# Fitting a nanobody to a bacterial thioredoxin family protein

An exposed protein loop poses a double chemical problem: its greasy side chains need cover, while its backbone needs hydrogen-bond partners to replace any water pushed aside. The site on this bacterial thioredoxin family protein is such a surface, with a methionine-rich loop near an arginine and a tyrosine.

The target: MVENEGNSKARESIKSVKVLGLGCSRCKQLENVTRRAIEQLGLDVDFEHVSDPAKISSYGVMSMPALVIDGKVVSYGKVLKTEEVVELLKNLNQ

The starting nanobody: QVQLQESGGGLVQAGGSLRLSCTYSGQDVKILGLGWFRQAPGKERETVATIELDDGVTQYADAVKGRFTISRDNAKDTVYLEMNSLKPEDTAVYYCASESITSGGRPYVNWGQGTQVTVSS

Modelled complex:
């Protein structure tokens, strides 16, 4: 759960967001949703859609598309709605 | 823990076909997905094809699209990789893998022991 308290460590902001997927339509949909969530929250993050099979394999992920925030896989095998990604990003700012 | 057993590898000429099989079993785990990966000598292991168990959605690496098909037989607890139009660059050890979750745990990937596929020109 992301707290809205003024904790200085909580604002060590998310630096990296990645969508893992082999390039399917669901993968592109998650990418679009994730970019919108980043924009809504005003986050300055490095965003990448990772489609290289070797790189995807290195994350230990099989259920695609997957969402990775600061190296942590936070969603597997589904396309989230923008609001759901917003909630995930808020919760991980702790 | 999920147990995985691959079979069906071997030597085949370019243009030929092979079907790999992988039987899976596990107690007290939920299997989320199954997949095939491969590792050629001197290269990193890479995703070849995956299948989600809930909805049957499949995904393929670009290098194998149109040539390989992943499928599952629920009655036999078996996942297959049907490989057609094989090329020498498909030569690798092929691994079956499962993505699973135990009660209260995080998803994790289990690996089979691998089966060699060699495609001669």
């Amino acid at each position: 759960m992301v707290e809205n308290e003024g904790n200085s460590k909580a604002r060590e902001s998310i630096k990296s967001v990645k969508v893992l997927g082999l390039g399917c339509s669901r993968c592109k949909q998650l990418e679009n949703v994730t970019r919108r969530a980043i924009e809504q929250l005003g986050l300055d993050v490095d965003f990448e859609h990772v489609s290289d099979p070797a790189k995807i394999s290195s994350y230990g992920v099989m259920s695609m598309p997957a969402l990775v925030i600061d190296g942590k896989v936070v969603s597997y095998g589904k396309v989230l709605k923008t609001e759901e990604v917003v909630e995930l990003l808020k919760n991980l700012n702790q | 823990q999920v147990q995985l057993q691959e079979s069906g590898g071997g030597l085949v000429q370019a243009g030929g076909s092979l079907r790999l099989s992988c039987t899976y079993s596990g107690q007290d785990v939920k299997i989320l997905g199954l997949g095939w990966f491969r590792q050629a000598p001197g290269k990193e292991r890479e995703t070849v094809a995956t299948i989600e168990l809930d909805d049957g959605v499949t995904q393929y690496a670009d290098a194998v699209k149109g040539r390989f098909t992943i499928s599952r037989d629920n009655a036999k607890d078996t996942v297959y990789l049907e490989m057609n139009s094989l090329k020498p660059e498909d030569t690798a050890v092929y691994y079956c893998a499962s993505e699973s979750i135990t009660s209260g745990g995080r998803p994790y990937v289990n690996w089979g022991q691998g089966t060699q596929v060699t495609v001669s020109s």

Every structure and binding outcome here comes from computation, not measurement. Numbering is sequential along each chain and follows no antibody scheme. Each mutant is built on, and compared with, the best design so far, called the template.

## Valine in place of Pro107

The binder's Pro107, in CDR3, rests against the target's Tyr76. Under this swap, predicted affinity moves downward, and the mutant has no reliable pose. Proline's ring may help shape the loop, though the contacts leave the loss unexplained.

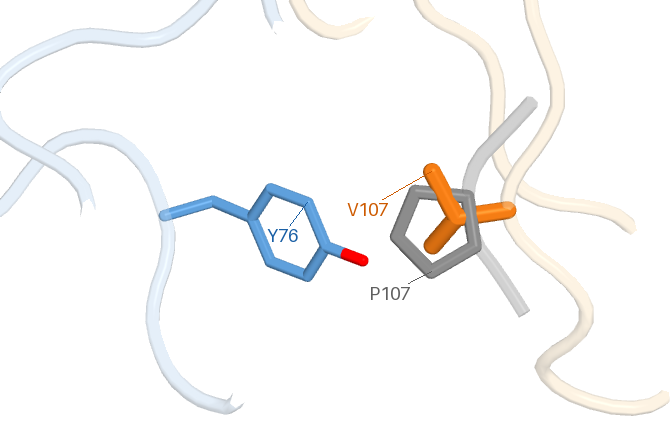
Valine in place of Pro107 near Tyr76, overlaid on the template's pose, with the old side chain gray, the new one orange and the target blue. Throughout, dashed lines are the polar contacts of just the one model drawn; only those that persist from model to model count as bonds in the text.

## Aspartate in place of Leu34

Leu34, in the binder's CDR1, only grazes the target's Met62. The sequence containing aspartate is predicted to bind more loosely. No dependable pose emerges, perhaps because a charge is costly in a spot suited to a nonpolar residue.

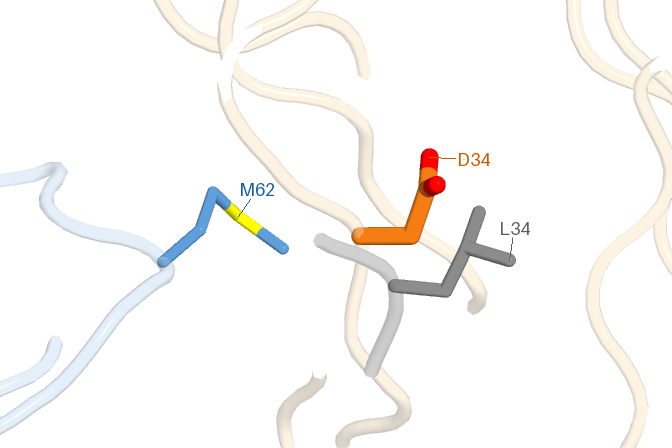
Aspartate in place of Leu34, with the target's Met62.

## Isoleucine in place of Pro107

This swap again replaces the proline lying against the target's Tyr76. Isoleucine makes the binder's predicted grip about the same, so the template stays. It keeps the tyrosine contact, suggesting that proline's ring is dispensable if another side chain supplies enough nonpolar surface.

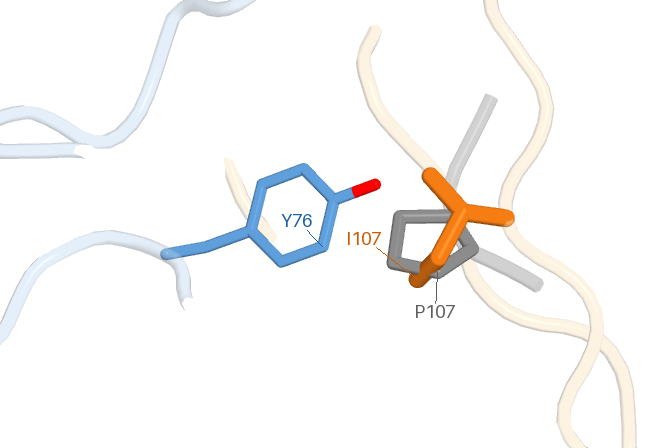
Isoleucine in place of Pro107, with the target's Tyr76.

## Valine in place of Ala97

The binder's Ala97, in CDR3, sets its methyl group against the target's Met62. When valine is introduced, the modelled complex is weaker. Its arrangement is uncertain, but a branched side chain may crowd the methionine.

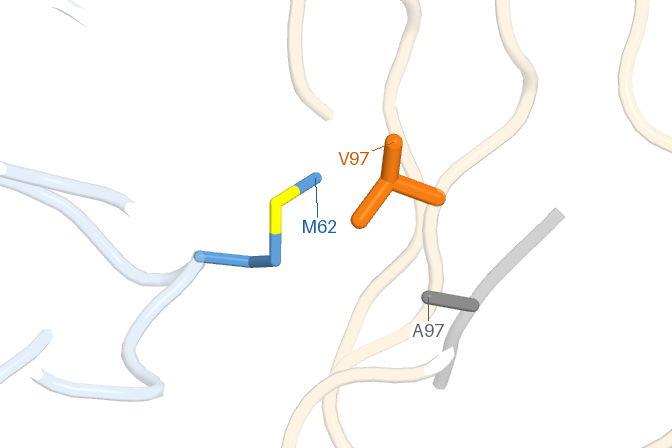
Valine in place of Ala97, with the target's Met62.

## Isoleucine in place of Leu34, leucine in place of Glu99

The binder's Leu34 skims the target's Met62, while Glu99 in CDR3 lies against that methionine and hydrogen-bonds to the backbone and side chain of the target's Ser63. For this mutant, predicted affinity falls, with no trustworthy pose. Leucine cannot make glutamate's hydrogen bonds, a plausible cause, although either swap could contribute.

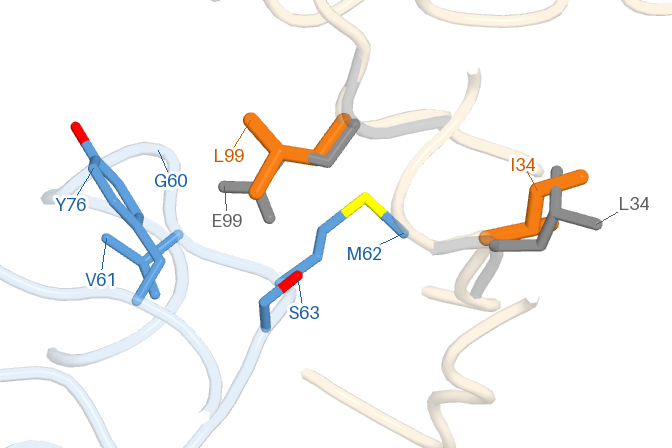
Isoleucine in place of Leu34 and leucine in place of Glu99, overlaid on the template's pose near the target's Met62 and Ser63.

## Tyrosine in place of Asp55

Asp55, in the binder's CDR2, sits just within reach of the target's Arg26. Under this swap, computed affinity moves downward. The model settles on no convincing pose; removing a negative charge near arginine may cost more than so light a contact suggests.

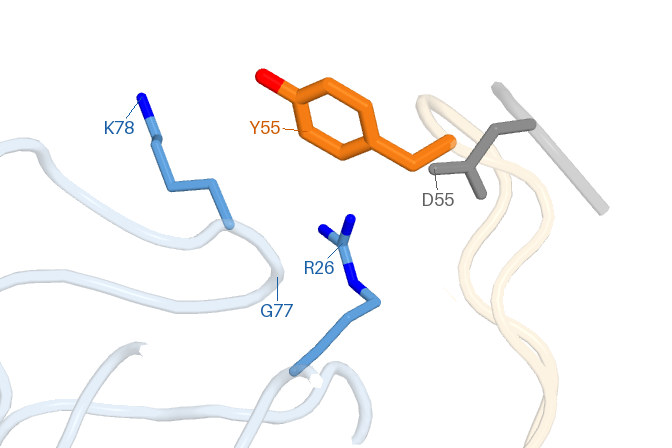
Tyrosine in place of Asp55, with the target's Arg26, Gly77 and Lys78.

## Asparagine in place of Gly35, isoleucine in place of Val57

The binder's Gly35, in CDR1, brushes the target's Met62, and Val57, in CDR2, leans on the target's Arg26. The sequence containing both swaps is expected to bind more loosely and cannot be placed reliably. Asparagine may lack room where glycine sat, but the two effects cannot be separated.

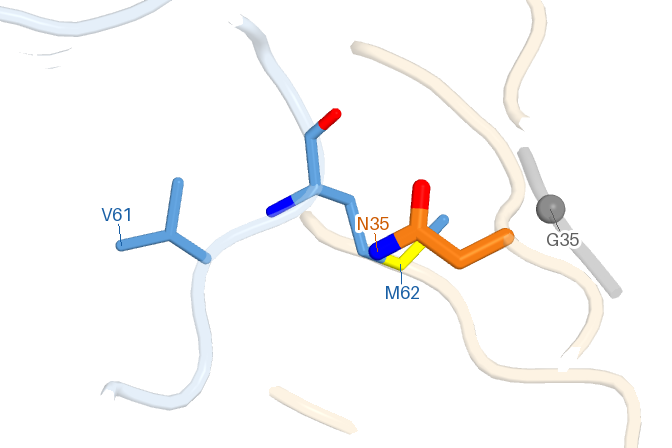
Asparagine in place of Gly35, overlaid on the template's pose near the target's Val61 and Met62.

## Phenylalanine in place of Leu34

The binder's Leu34 has only its glancing contact with the target's Met62. Phenylalanine leaves predicted binding about level, and the template keeps leucine. The ring hardly reaches Met62 either, so this position seems to tolerate nonpolar bulk without profiting from it.

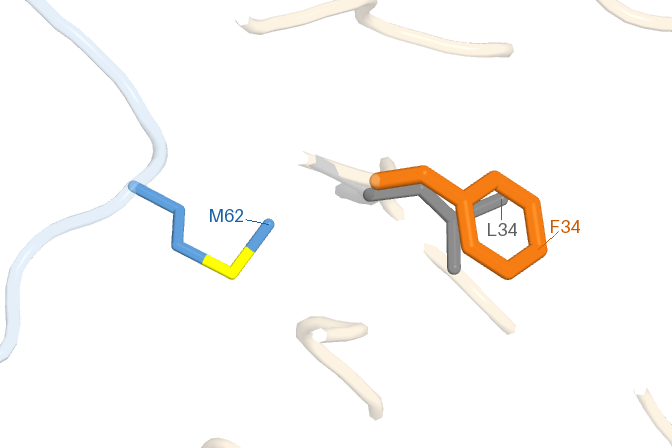
Phenylalanine in place of Leu34, with the target's Met62.

## Aspartate in place of Glu99

The binder's Glu99 covers the target's Met62 and hydrogen-bonds to Ser63 next door. When aspartate is introduced, the predicted complex is weaker and its geometry unresolved. The charge survives but the side chain is one carbon shorter, so reach probably matters.

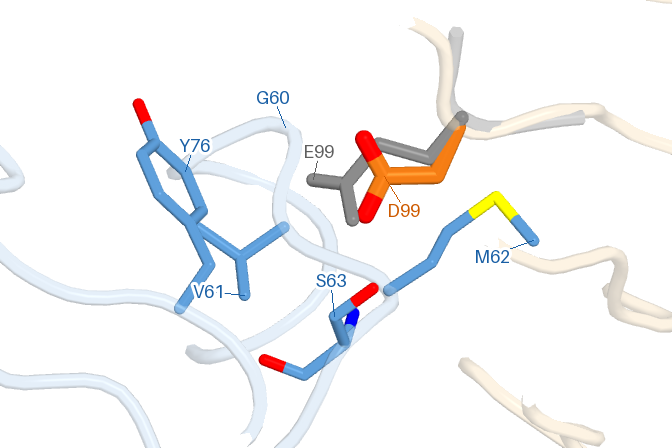
Aspartate in place of Glu99, overlaid on the template's pose near the target's Met62 and Ser63.

## Proline in place of Ser98

Ser98, in the binder's CDR3, makes marginal contact with the target's Met62. For the proline mutant, predicted affinity falls, without a credible pose. Proline restricts the backbone and removes its amide hydrogen, which could displace the binder's neighboring Ala97 and Glu99.

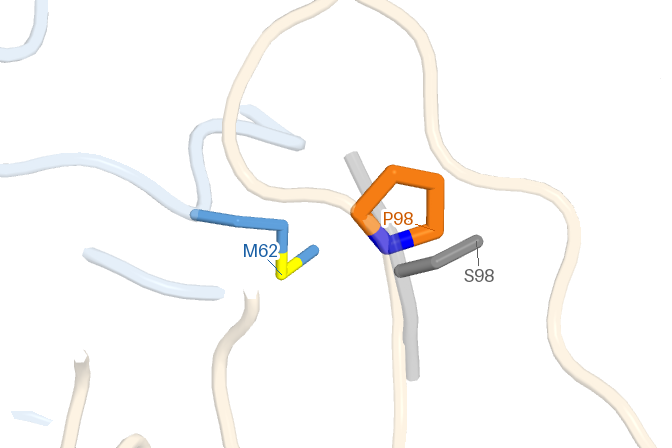
Proline in place of Ser98, with the target's Met62.

## Asparagine in place of Ser98, isoleucine in place of Glu99

The binder's Ser98 grazes the target's Met62, while Glu99 contacts both Met62 and Ser63. Under these swaps, modelled affinity moves downward, and the pose is uncertain. Losing glutamate's hydrogen bonds would fit the other mutants at position 99, but asparagine may share the blame.

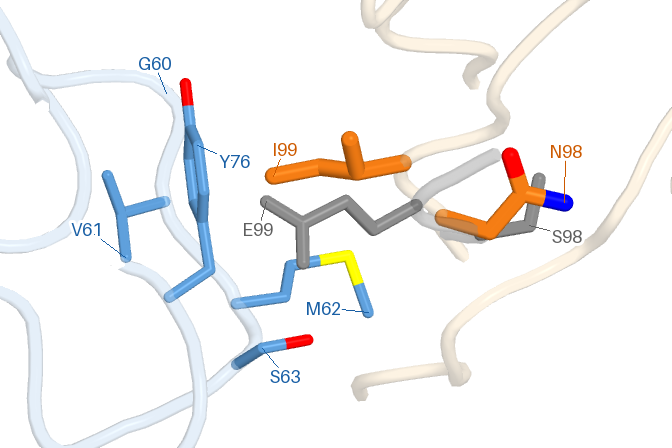
Asparagine in place of Ser98 and isoleucine in place of Glu99, overlaid on the template's pose near the target's Met62 and Ser63.

## Tyrosine in place of Val57, valine in place of Pro107

The binder's Val57 touches the target's Arg26, and Pro107 touches the target's Tyr76. The sequence containing both swaps is predicted to bind more tightly and becomes the template.

Tyr57 now spans the target's Cys24 and Arg26, Val107 keeps the Tyr76 contact, and the binder's framework Thr47 gains a hydrogen bond to the backbone of the target's Ser57. Aromatic rings make good partners for both sulfur and arginine. Since Val107 alone lowered predicted affinity, tyrosine is the likelier source of the gain, though the two may depend on each other.

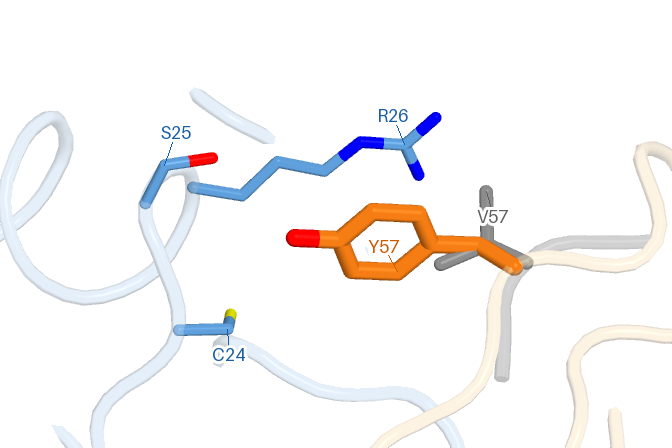
Tyrosine in place of Val57, with the target's Cys24, Ser25 and Arg26.

## Aspartate in place of Glu52

Glu52, in the binder's CDR2, lies against the target's Ser63 and hydrogen-bonds to the backbone of Met64. Aspartate makes the nanobody bind better in the prediction and is carried forward.

Asp52 trades those contacts for a hydrogen bond to Ser63. Meanwhile the binder's Glu99 loses its bond to that serine's side chain and gains contact with the target's Val61. The shorter acid may fit more comfortably, but this reshuffle offers no clear explanation.

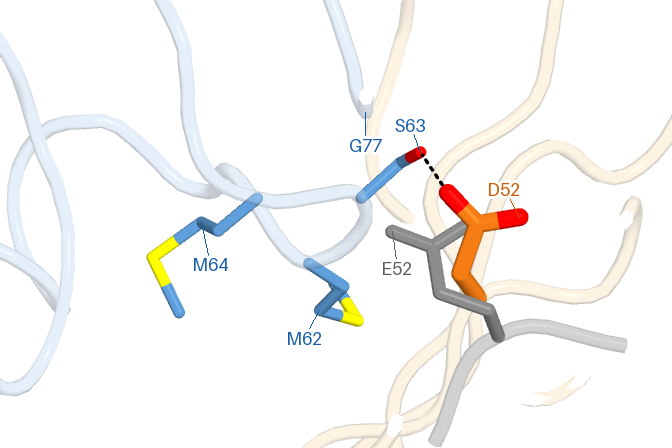
Aspartate in place of Glu52, with the target's Met62, Ser63 and Met64.

## Alanine in place of Val109

Val109, in the binder's CDR3, sits against the target's Gly60 and Met62. When alanine is introduced, the modelled complex is tighter, and the template adopts it.

Ala109 touches only Gly60, and the binder's Glu99 loses a contact it had picked up with the target's Tyr76. Lost contacts do not explain a gain; possibly the smaller residue relieves crowding around Met62.

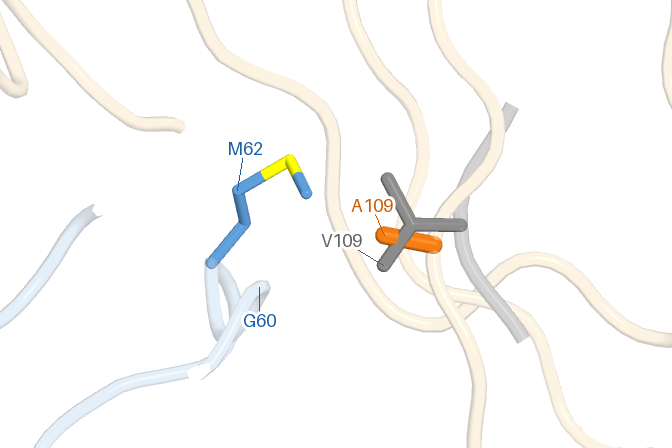
Alanine in place of Val109, with the target's Gly60 and Met62.

## Leucine in place of Ala97

The binder's Ala97 still meets the target's Met62. For the leucine mutant, predicted affinity falls sharply, and no reliable pose remains. Together with the valine result, this suggests there is room for little more than a methyl group.

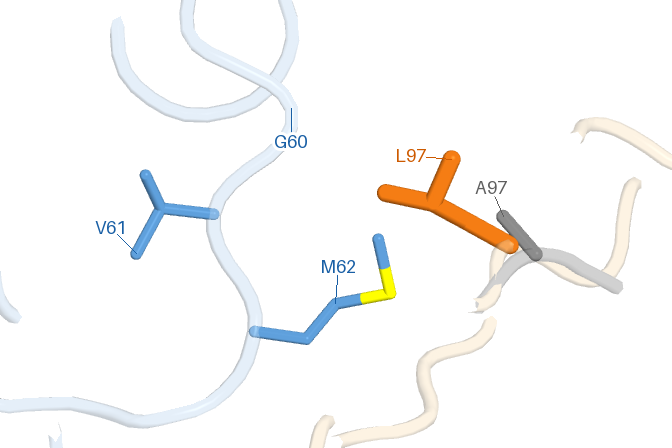
Leucine in place of Ala97, overlaid on the template's pose near the target's Gly60, Val61 and Met62.

## Aspartate in place of Tyr57

The binder's Tyr57 covers the target's Cys24 and Arg26. Under this swap, computed affinity moves steeply downward, with no dependable pose. Although aspartate could in principle pair with arginine, the ring's broad surface seems to matter more here than charge.

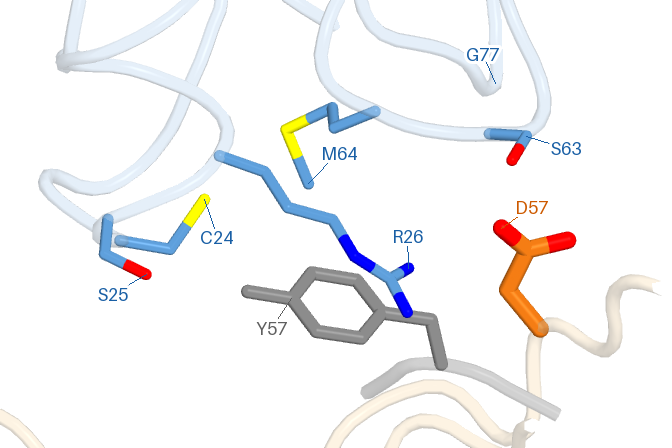
Aspartate in place of Tyr57, with the target's Cys24, Ser25 and Arg26.

## Tryptophan in place of Val107

In the current template, the binder's Val107 only brushes the target's Tyr76. The sequence containing tryptophan is predicted to bind more loosely, so valine stays.

Trp107 reaches the target's Gly60, Val61 and Val73, and the binder's Thr50 gains a hydrogen bond to the backbone of Met62. These additions do not account for the decline, though accommodating so large a ring might strain CDR3.

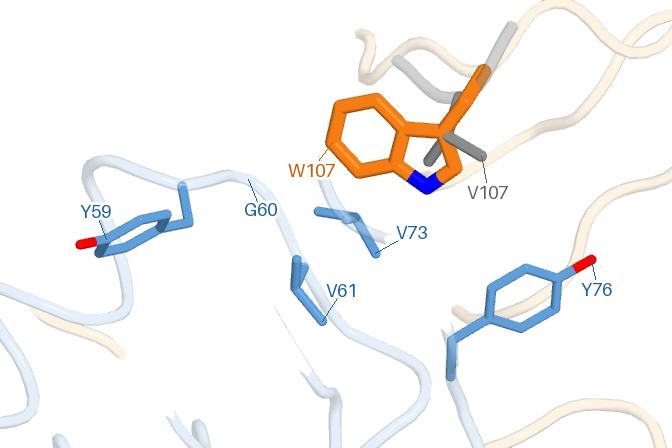
Tryptophan in place of Val107, with the target's Gly60, Val61, Val73 and Tyr76.

## Histidine in place of Leu32

Leu32, in the binder's CDR1, rests on the target's Tyr76. Histidine improves predicted binding and joins the template.

His32 keeps that contact, adds a hydrogen bond to Tyr76, and bonds through its backbone to the target's Ser63. The binder's Glu99 regains its bond to Ser63 and Thr50 bonds to the Met62 backbone, while Asp52 lets go of Ser63 and Ala109 of Gly60. Histidine probably suits tyrosine because both offer a flat ring with a polar edge.

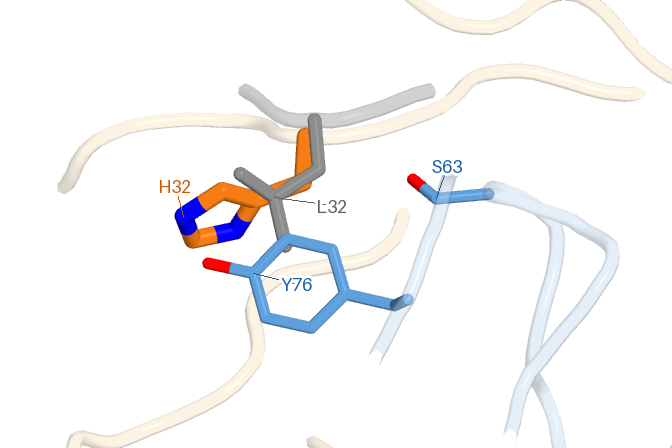
Histidine in place of Leu32, with the target's Ser63 and Tyr76.

## What this target wants from a binder

The best design carries His32, Asp52, Tyr57, Val107 and Ala109, and is predicted to bind far better than the start, in a well-defined pose.

Its sequence: QVQLQESGGGLVQAGGSLRLSCTYSGQDVKIHGLGWFRQAPGKERETVATIDLDDGYTQYADAVKGRFTISRDNAKDTVYLEMNSLKPEDTAVYYCASESITSGGRVYANWGQGTQVTVSS

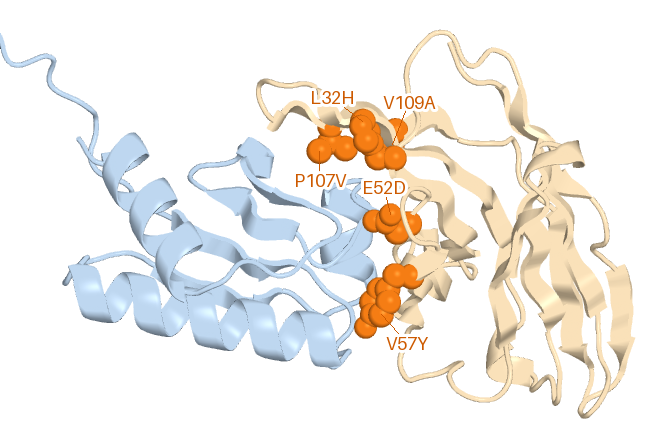
The final complex, with the target pale blue, the binder pale orange and the side chains that differ from the start as orange spheres.

The predictions favor a snug seat for the target's Met62, lined by the binder's Phe37, Thr50, Ala97 and Glu99, with small alanines at 97 and nearby 109. Along the target's Met62 to Met64 stretch they favor hydrogen-bond partners of suitable length: glutamate at binder position 99 and the shorter aspartate at 52, although Asp52 keeps no clear contact in the final model. The binder's unchanged Gln59 bonds to the target's backbone at Leu22 and Met64, while framework residues 44 to 47 hold the helix bearing the target's Pro53, Ala54 and Ser57.

On the flanks, the predictions favor a tyrosine at binder position 57 over the target's Cys24 and Arg26, an aspartate at 55 that ends up in a salt bridge with Arg26, and a polar ring at 32 against the target's Tyr76. Position 107 appears to suit a moderate nonpolar side chain, depending on the rest of the design.

They disfavor extra bulk at binder position 97, proline at 98, a shortened or greasy residue at 99, aspartate at 34 or 57, tyrosine at 55 and tryptophan at 107.